# Designing a minibinder against MraZ, edit by edit

The target is the transcriptional regulator MraZ from Alphaproteobacteria.

Target sequence: MAVFLSTFENRVDRKGRVSVPASFRSVLSRQKSASIILYPSFKHSCLEGSGDDRIQEIVSSIDALDVFSDEAENLQTILADARQLAIDSDGRIILPLDFLQHIGVEDIAAFVGLGKSFQIWSPDNFREHQKKNRSRAREQGATLRIISPKSGENYK

Starting minibinder: QPALSPEQQQRFDREMSYLRRAREENAERRAAGEPPPSDDPDDPDADYTDSEIDQLMQSAEETYEMLMRANQ

The two are predicted to dock like this:
Amino acid sequence: MAVFLSTFENRVDRKGRVSVPASFRSVLSRQKSASIILYPSFKHSCLEGSGDDRIQEIVSSIDALDVFSDEAENLQTILADARQLAIDSDGRIILPLDFLQHIGVEDIAAFVGLGKSFQIWSPDNFREHQKKNRSRAREQGATLRIISPKSGENYK
Amino acid sequence: QPALSPEQQQRFDREMSYLRRAREENAERRAAGEPPPSDDPDDPDADYTDSEIDQLMQSAEETYEMLMRANQ
Repeated sequence: MAVFLSTFENRVDRKGRVSVPASFRSVLSRQKSASIILYPSFKHSCLEGSGDDRIQEIVSSIDALDVFSDEAENLQTILADARQLAIDSDGRIILPLDFLQHIGVEDIAAFVGLGKSFQIWSPDNFREHQKKNRSRAREQGATLRIISPKSGENYK
Repeated sequence: QPALSPEQQQRFDREMSYLRRAREENAERRAAGEPPPSDDPDDPDADYTDSEIDQLMQSAEETYEMLMRANQ
């Protein structure tokens, strides 16, 4: 399964044009996605990004929740703000100006792979986010755990 | 058939109206013999080329279709 990996920094022009990293476009192609879904993150000053089917996953998640819960309200806000952006023949998208303002991007955007999804950050905000994560992990004694999807602990 | 909320429909209509007007302005430029909007990323003029307008219209239409699917 192809996944979004690594961090790439690409120039954003005054019109909001930016190249989607070639490796991310390869993942999208394998998913048969011709565009990307973007919405502003609730947790961080970044955009959350994925292939075409993310919206249906969000809708299904809302259906499984109590309609009055904070989780359901947050997911409904995501649906209200989400944009599906076409990728042109040169591999570029045009970011809405309000999205750029939200994440504080002026002339460089960082594309950050997270496996099934990715994020778009200003480079400075991403560096600060990474500093916080490393400081928190050091204080908490973080341990890497890789959990099998089968939840099998028995090797036999 | 499901439809967008009135607010979503209004945002879509407003965006498409803006983009159609931008295309008309480019046509007026050509008729007047003026150069097209610059493709230079360093140009402070933020006017979109016809190709960029096409991409923005496609994105708006895909967003519209995505929201319609979400309402099913």

Every structure and every change in binding described here was computed; none was measured in a laboratory.

## The loop at Tyr48 and the second helix

The first variant, built on the starting design as the parent sequence, combined Tyr48Ile, Glu62Ser, Arg69Leu and Ala70Ser. Predicted binding was much weaker, and the parent sequence stayed in place. In the parent, Tyr48, in the loop before the binder's second helix, lay against target Lys15, while Glu62, on that helix, rested on target Gln84. Ala70 only grazed target Ile55 and Val59, and Arg69 had no lasting contact. The variant could not be placed reliably on the target, so its new contacts cannot be read. Losing the aromatic ring at 48 may have hurt, but the edits were not separated.

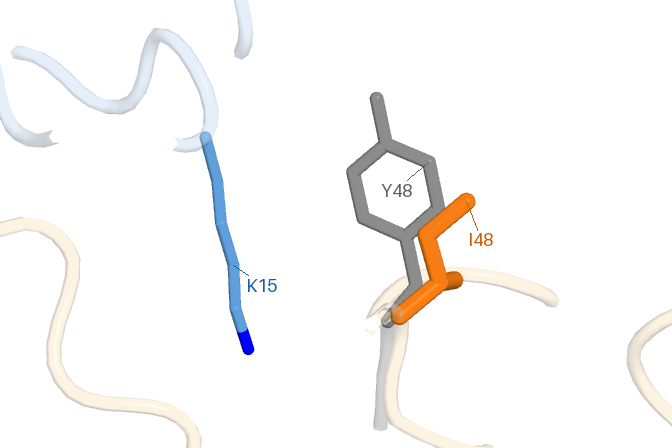
Tyr48Ile, with the old side chain in gray, the new one in orange and target Lys15 in blue; the variant is laid onto the earlier design's pose. The close-ups each come from a single predicted structure, whose polar contacts are dashed; some don't hold up in repeat predictions, and the text doesn't count them.

The next variant paired Thr63Ser with Ala70Glu, both on the second helix. It brought a large predicted loss and was set aside. Thr63 had packed against target Arg83, and its side chain had hydrogen-bonded to the backbone of target Gln84. Again the model gave no dependable placement. One plausible reason is that Glu70 put a charge beside the hydrophobic Ile55 and Val59 of the target.

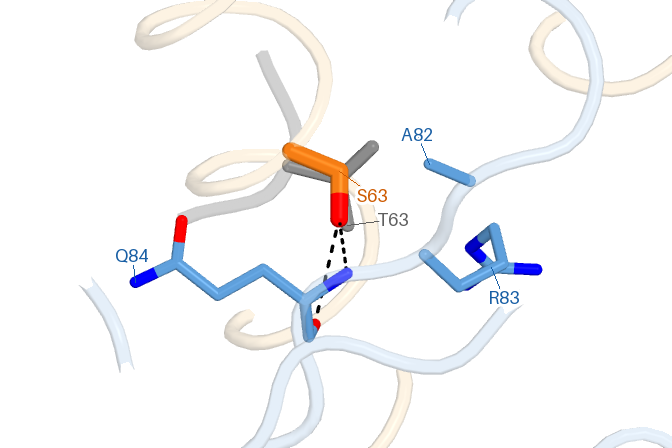
Thr63Ser, shown with target residues Ala82, Arg83 and Gln84.

Another variant carried Asp39Ser, Pro41Met, Ser59Thr and Met66Leu. Predicted binding was again far weaker, and none of the edits was kept. In the loop, Asp39 had offered a backbone hydrogen bond to target Arg17, and Pro41 had sat against target Asp13. On the second helix, Ser59 had touched target Leu85 and hydrogen-bonded through its side chain to the backbone of Ala86, while Met66 had covered target Ile37, Ile55, Ala82 and Arg83. With no reliable pose, the contacts cannot assign the blame. Threonine keeps serine's hydroxyl but is bulkier, which may have mattered at 59.

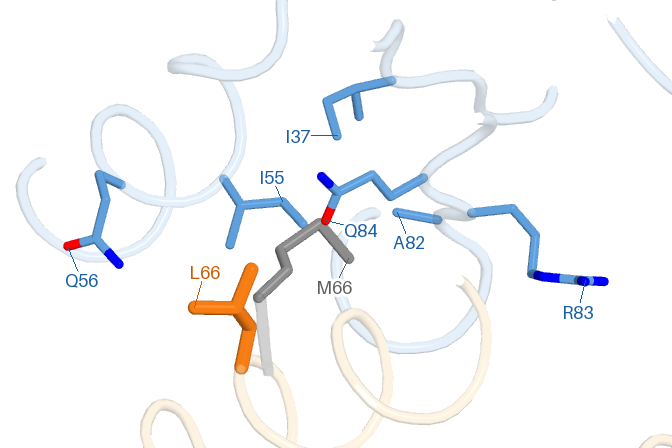
Met66Leu, shown with target residues Ile37, Ile55, Gln56, Ala82, Arg83 and Gln84.

## Acidic residues near the target's basic side chains

Glu15Lys, on the first helix, was joined by Asp43Tyr, in the loop. Predicted binding was reduced, though less drastically, and the parent sequence was retained. Glu15 had lightly touched target Arg83 and Asp43 had lightly touched target Arg14; both contacts disappeared. Lysine would be expected to repel Arg83, which may explain part of the loss.

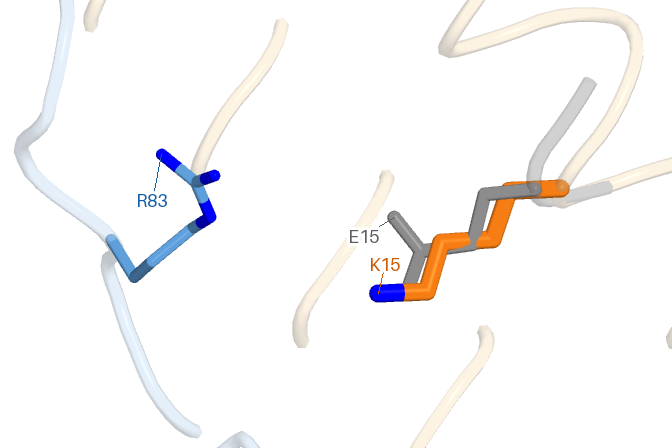
Glu15Lys, shown with target Arg83.

The following variant held Asp39Leu, Pro44Asp, Glu52Leu and Glu62Asp. It was predicted to bind much more weakly, so the parent sequence did not change. Glu52, on the second helix, had formed salt bridges with target Lys15 and Arg17 while also packing on both and on Ile94. Pro44 had only brushed target Arg14. No trustworthy placement emerged, but leucine at 52 cannot form a salt bridge, a likely contributor to the loss.

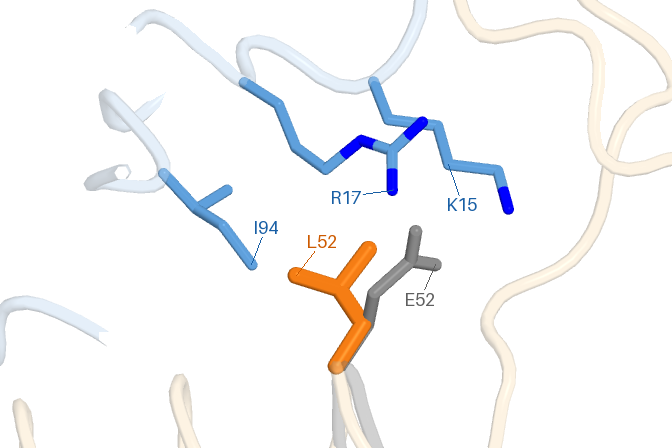
Glu52Leu, shown with target residues Lys15, Arg17 and Ile94; the variant is laid onto the earlier design's pose.

Glu52Asp then appeared with Gln58Glu, one helix turn or so further along. The result was a predicted loss, and neither edit was carried forward. Asp52 kept the salt bridges to target Lys15 and Arg17 and the contact with Ile94, but no longer packed along the two basic side chains. Glu58 still rested on target Ala86, as Gln58 had. Aspartate's shorter side chain may account for the poorer packing at 52; the contacts say little about the effect of Glu58.

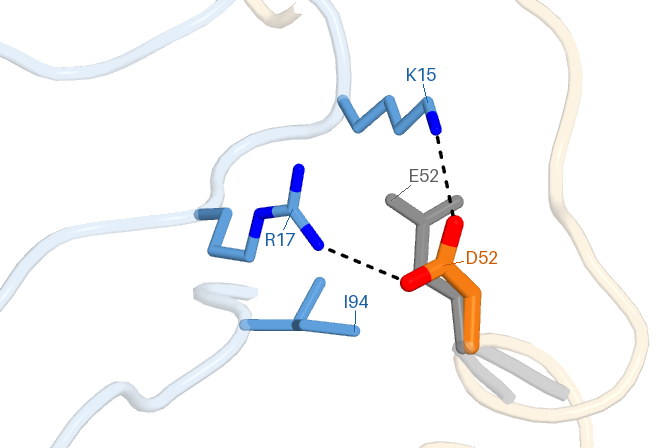
Glu52Asp, shown with target residues Lys15, Arg17 and Ile94.

## The far half of helix 2 and the middle loop

Thr63Gln and Leu67Ile came together on the second helix. Predicted binding was weaker, and the parent sequence stood. Gln63 still packed on target Arg83, but its side chain now hydrogen-bonded to the backbone of Ala80 and Ala82 instead of Gln84. Ile67 settled on target Ala80, where Leu67 had lightly touched Leu79. The whole pose shifted: Ser38, Asp39 and Asp47 lost their backbone hydrogen bonds to the target, while Asp39 gained a salt bridge with Arg92 and Asp47 one with Lys15. The longer glutamine may have contributed to the shift.

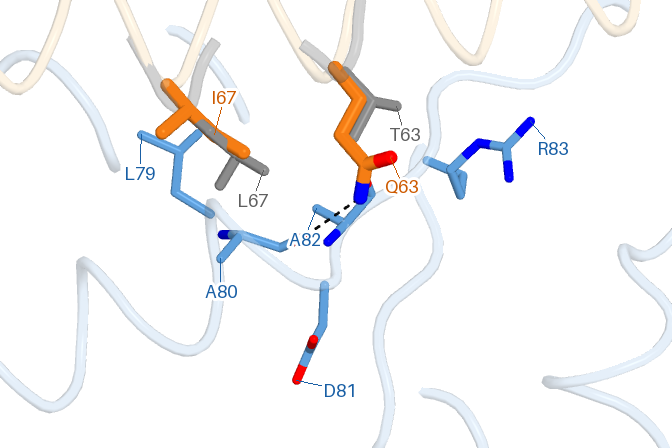
Thr63Gln and Leu67Ile, shown with target residues Leu79, Ala80, Asp81, Ala82 and Arg83; the old binder is laid onto the new pose.

Next came Pro44Trp, Gln55Asn, Leu56Phe and Glu62Gln. The prediction was a large loss, and the parent sequence was unchanged. Gln55 had hydrogen-bonded through its side chain to the backbone of target Ala86 and Arg92 while packing on Asp88 and Ile94; neighboring Leu56 had also covered Ile94. The variant had no reliable pose. Asparagine is shorter than glutamine and may not have spanned the same contacts.

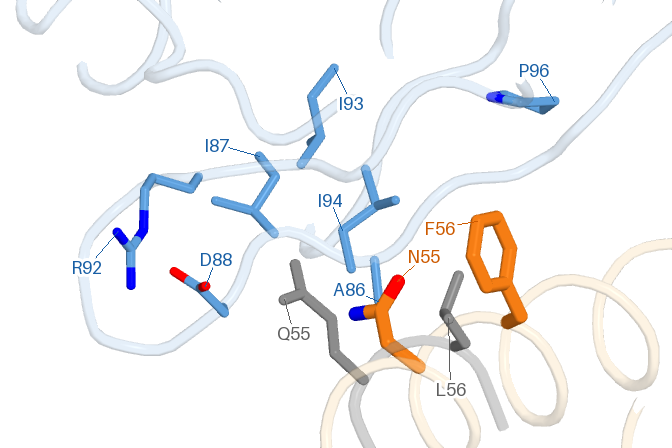
Gln55Asn and Leu56Phe, shown with target residues Ala86, Ile87, Asp88, Arg92, Ile93, Ile94 and Pro96.

In the loop, Ser38Leu was combined with Ala46Lys. This pair was predicted to weaken binding, and the parent sequence was kept. Leu38 lost the backbone hydrogen bond that Ser38 had made to target Lys15. Lys46 gained a salt bridge with target Asp13 and a backbone hydrogen bond to Lys15, but backbone bonds from Asp39 and Asp47 vanished, as did Glu52's packing on Lys15. Lys46 also sat near target Arg17, so repulsion between like charges may have offset its gains.

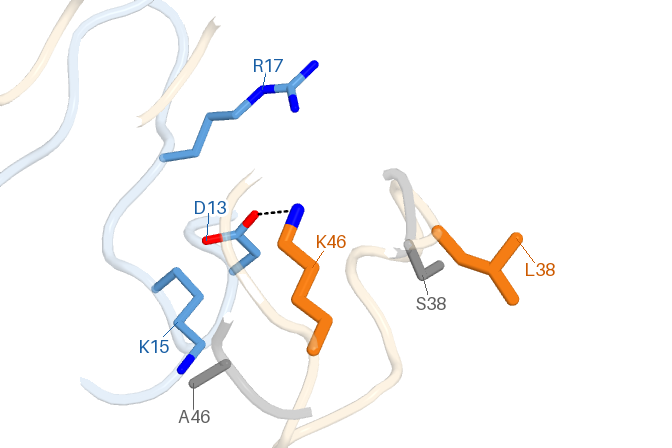
Ala46Lys and Ser38Leu, shown with target residues Asp13, Lys15 and Arg17.

## Helix positions 58 and 62, and the hydrophobic end

Gln58Lys was paired with Glu62Leu on the second helix. Predicted binding was improved, and both edits passed into a new parent sequence. Lys58 kept the contact with target Ala86 that Gln58 had made. Leu62 still lay on target Gln84 and now reached Ala86 as well. Leucine's hydrophobic side chain probably suits Ala86 better than a charged glutamate, though the pair was not split to show which edit mattered.

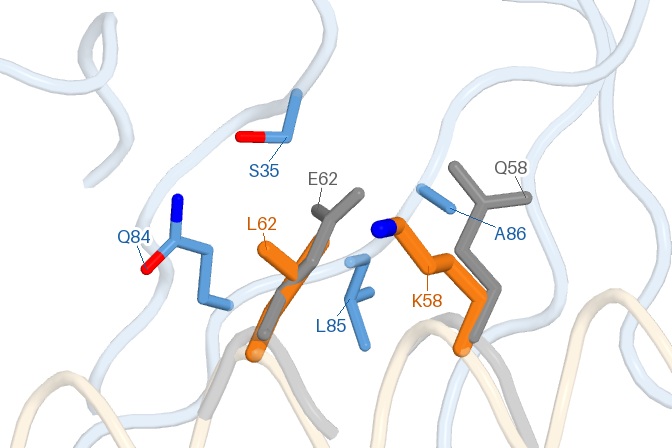
Glu62Leu and Gln58Lys, shown with target residues Ser35, Gln84, Leu85 and Ala86.

Onto that parent sequence went Pro41Met, Ala46Pro, Met66Leu and Ala70Leu. There was a further predicted gain, and all of these edits were carried forward. Met41 kept its contact with target Asp13 and added Arg17. Pro46 touched Lys15 as lightly as alanine had. Leu66 held target Ile37, Ile55 and Ala82 but let go of Arg83, and Leu70 still packed on Leu79. Nearby, Asp45 gained a backbone hydrogen bond to Lys15, while Glu52 lost its packing on Arg17. The larger hydrophobic side chain at 70 may have helped, but no single edit can be credited.

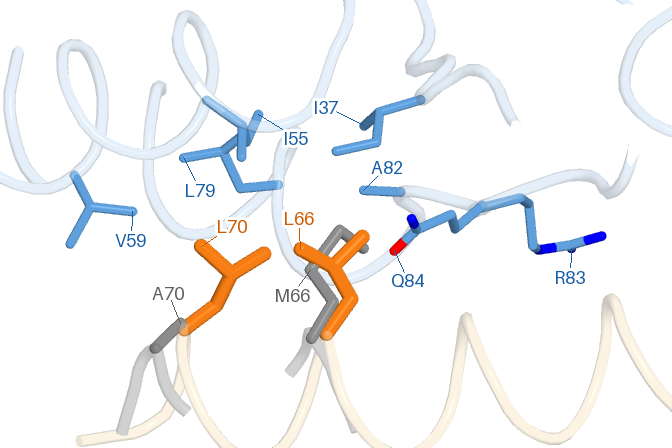
Met66Leu and Ala70Leu, shown with target residues Ile37, Ile55, Val59, Leu79, Ala82, Arg83 and Gln84.

## Loop residues 39 and 45, and Leu67

Asp45Glu, in the loop, was joined by Leu67Val on the second helix. Predicted binding was reduced, leaving the parent sequence as it was. Glu45 lost the backbone hydrogen bond to target Lys15. Val67 lost the light contacts Leu67 had made with target Leu79, Ala80 and Ala82, and neighboring Leu66 drew away from Ala82. Valine is smaller than leucine, which may be why it fell short.

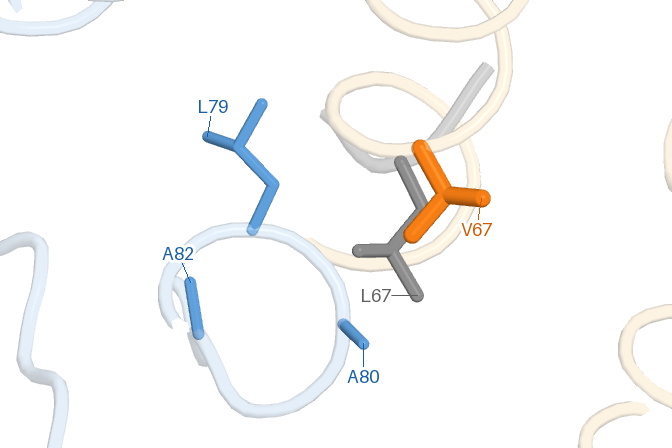
Leu67Val, shown with target residues Leu79, Ala80 and Ala82.

Asp39Ser returned, this time with Asp45Asn. Predicted binding was essentially unchanged, and the parent sequence was retained. Ser39 kept the hydrogen bond to target Arg17, as might be expected of a bond made by the backbone. Asn45 lost its backbone bond to Lys15 and kept only a light touch. Met41 gained contact with target Val12 and Glu52 regained packing on Arg17, while Leu66 lost Ile37 and Ala82. These gains and losses may have roughly balanced.

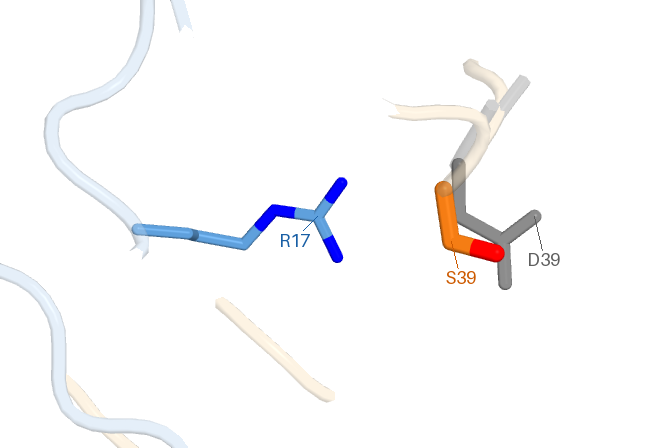
Asp39Ser, shown with target Arg17.

## Arg11, Ser59 and the middle of helix 2

Arg11Tyr, Asp47Gln, Leu62Tyr and Arg69Thr formed the next variant. It was predicted to bind far more weakly, and nothing was carried forward. On the first helix, Arg11 had formed a salt bridge with target Asp81, despite sitting near the like-charged Arg83. Asp47 had given a backbone hydrogen bond to Lys15, Leu62 had covered Gln84 and Ala86, and Arg69 had lightly touched Gln56 and Gln84. The variant's pose was unreliable. Tyrosine at 11 cannot replace the salt bridge, one possible cause among several.

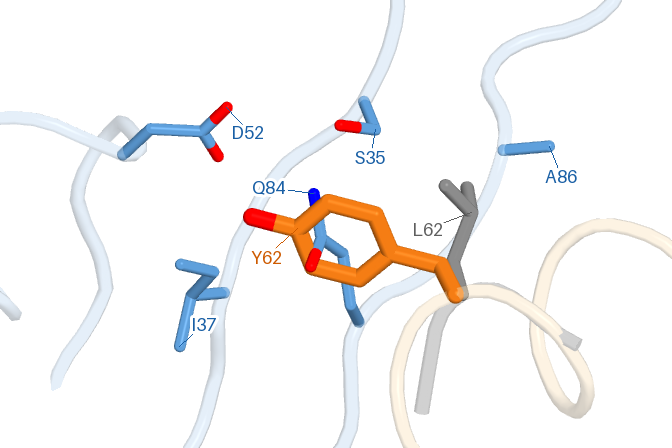
Leu62Tyr, shown with target residues Ser35, Ile37, Asp52, Gln84 and Ala86; the variant is laid onto the earlier design's pose.

Ser59Leu and Leu62His came next, less than a turn apart on the second helix. A large predicted loss followed, and the parent sequence remained. No dependable pose was found. Leucine at 59 cannot make serine's side-chain hydrogen bond to the backbone of target Ala86, which may be part of the reason; the effect of His62 cannot be separated.

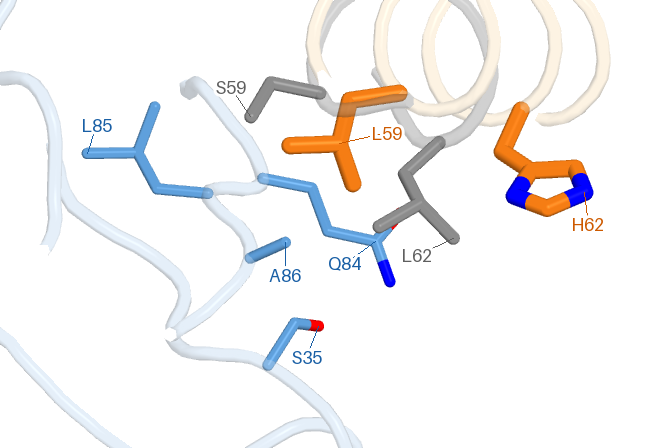
Ser59Leu and Leu62His, shown with target residues Ser35, Gln84, Leu85 and Ala86.

Another variant brought together Gln8Arg, Ser59Gly, Thr63Ala and Leu70Ile. Predicted binding was much reduced, and the edits were dropped. On the first helix, Arg8 exchanged a side-chain hydrogen bond to the backbone of target Ala80 for packing on Ala80 and a salt bridge with Asp81. Gly59 and Ala63 lost the side-chain hydrogen bonds to Ala86 and Gln84, and Ile70 moved from Leu79 to Val59. The pose shifted; Glu15 gained a salt bridge with Arg83, but Met41 left Asp13. Losing polar side chains at 59 and 63 probably outweighed the new contacts.

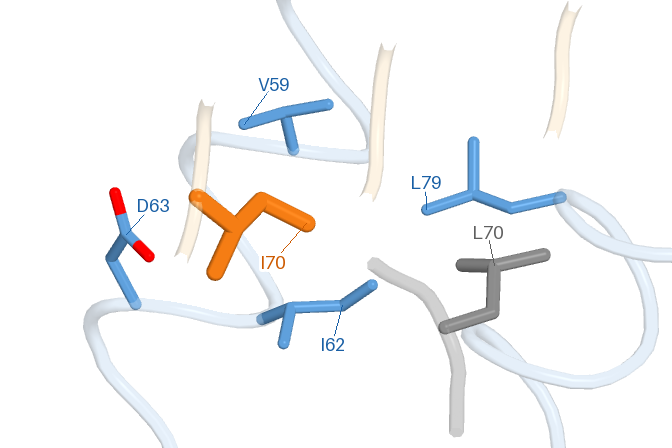
Leu70Ile, shown with target residues Val59, Ile62, Asp63 and Leu79; the old binder is laid onto the new pose.

The last variant coupled Asp39Trp in the loop with Ser59Val on the second helix. It too showed a large predicted loss, so the parent sequence stood. The model found no reliable placement. Valine, like leucine and glycine, lacks the hydroxyl that serine uses at 59; tryptophan's bulk at 39 may also have interfered.

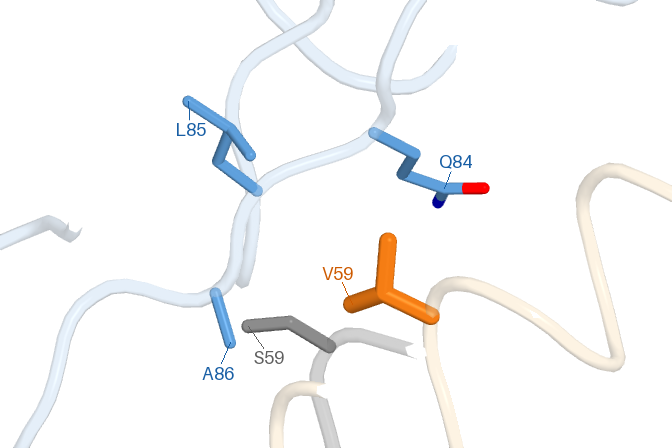
Ser59Val, shown with target residues Gln84, Leu85 and Ala86.

The overall best is therefore the parent sequence carrying Pro41Met, Ala46Pro, Gln58Lys, Glu62Leu, Met66Leu and Ala70Leu. Its predicted binding is much stronger than the starting design's.

Final minibinder: QPALSPEQQQRFDREMSYLRRAREENAERRAAGEPPPSDDMDDPDPDYTDSEIDQLMKSAELTYELLMRLNQ

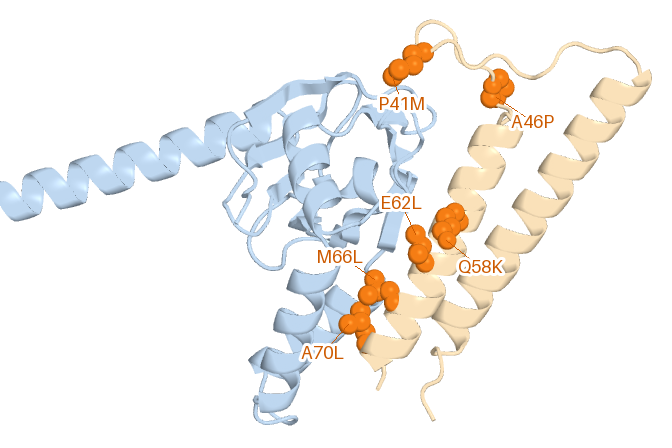
The whole final complex, with the target in pale blue, the binder in pale orange and the side chains that differ from the start as orange spheres.

## What this target wants from a binder

The predictions favor an acidic loop and helix start facing the target's Lys15 and Arg17. Glutamate suits position 52, where it combines salt bridges with packing; aspartate and leucine both appeared in weaker variants. Around 39 to 47, backbone hydrogen bonds matter alongside charge. Serine at 39 was tolerated in one setting, whereas variants with leucine or tryptophan there did poorly.

Along the second helix, the predictions favor Gln55 and Thr63 for their side-chain hydrogen bonds to the target's backbone, and a small, polar serine at 59. Every variant that replaced Ser59 lost heavily, though always with other edits present. Leucine looks best at 62, where smaller polar, acidic and ring-bearing side chains all came with losses. Leucines at 66, 67 and 70 suit the hydrophobic patch around target Ile37, Ile55 and Leu79, but Met66Leu also appeared in a failed combination, so its own value is uncertain. On the first helix, Arg11 pairs well with target Asp81.

What to avoid, on these predictions, is positive charge near target Arg83 or Arg17, a charged residue at 70, and swaps that remove side-chain hydrogen bonds at 59 or 63. Most edits came in groups, so these remain working preferences rather than settled rules.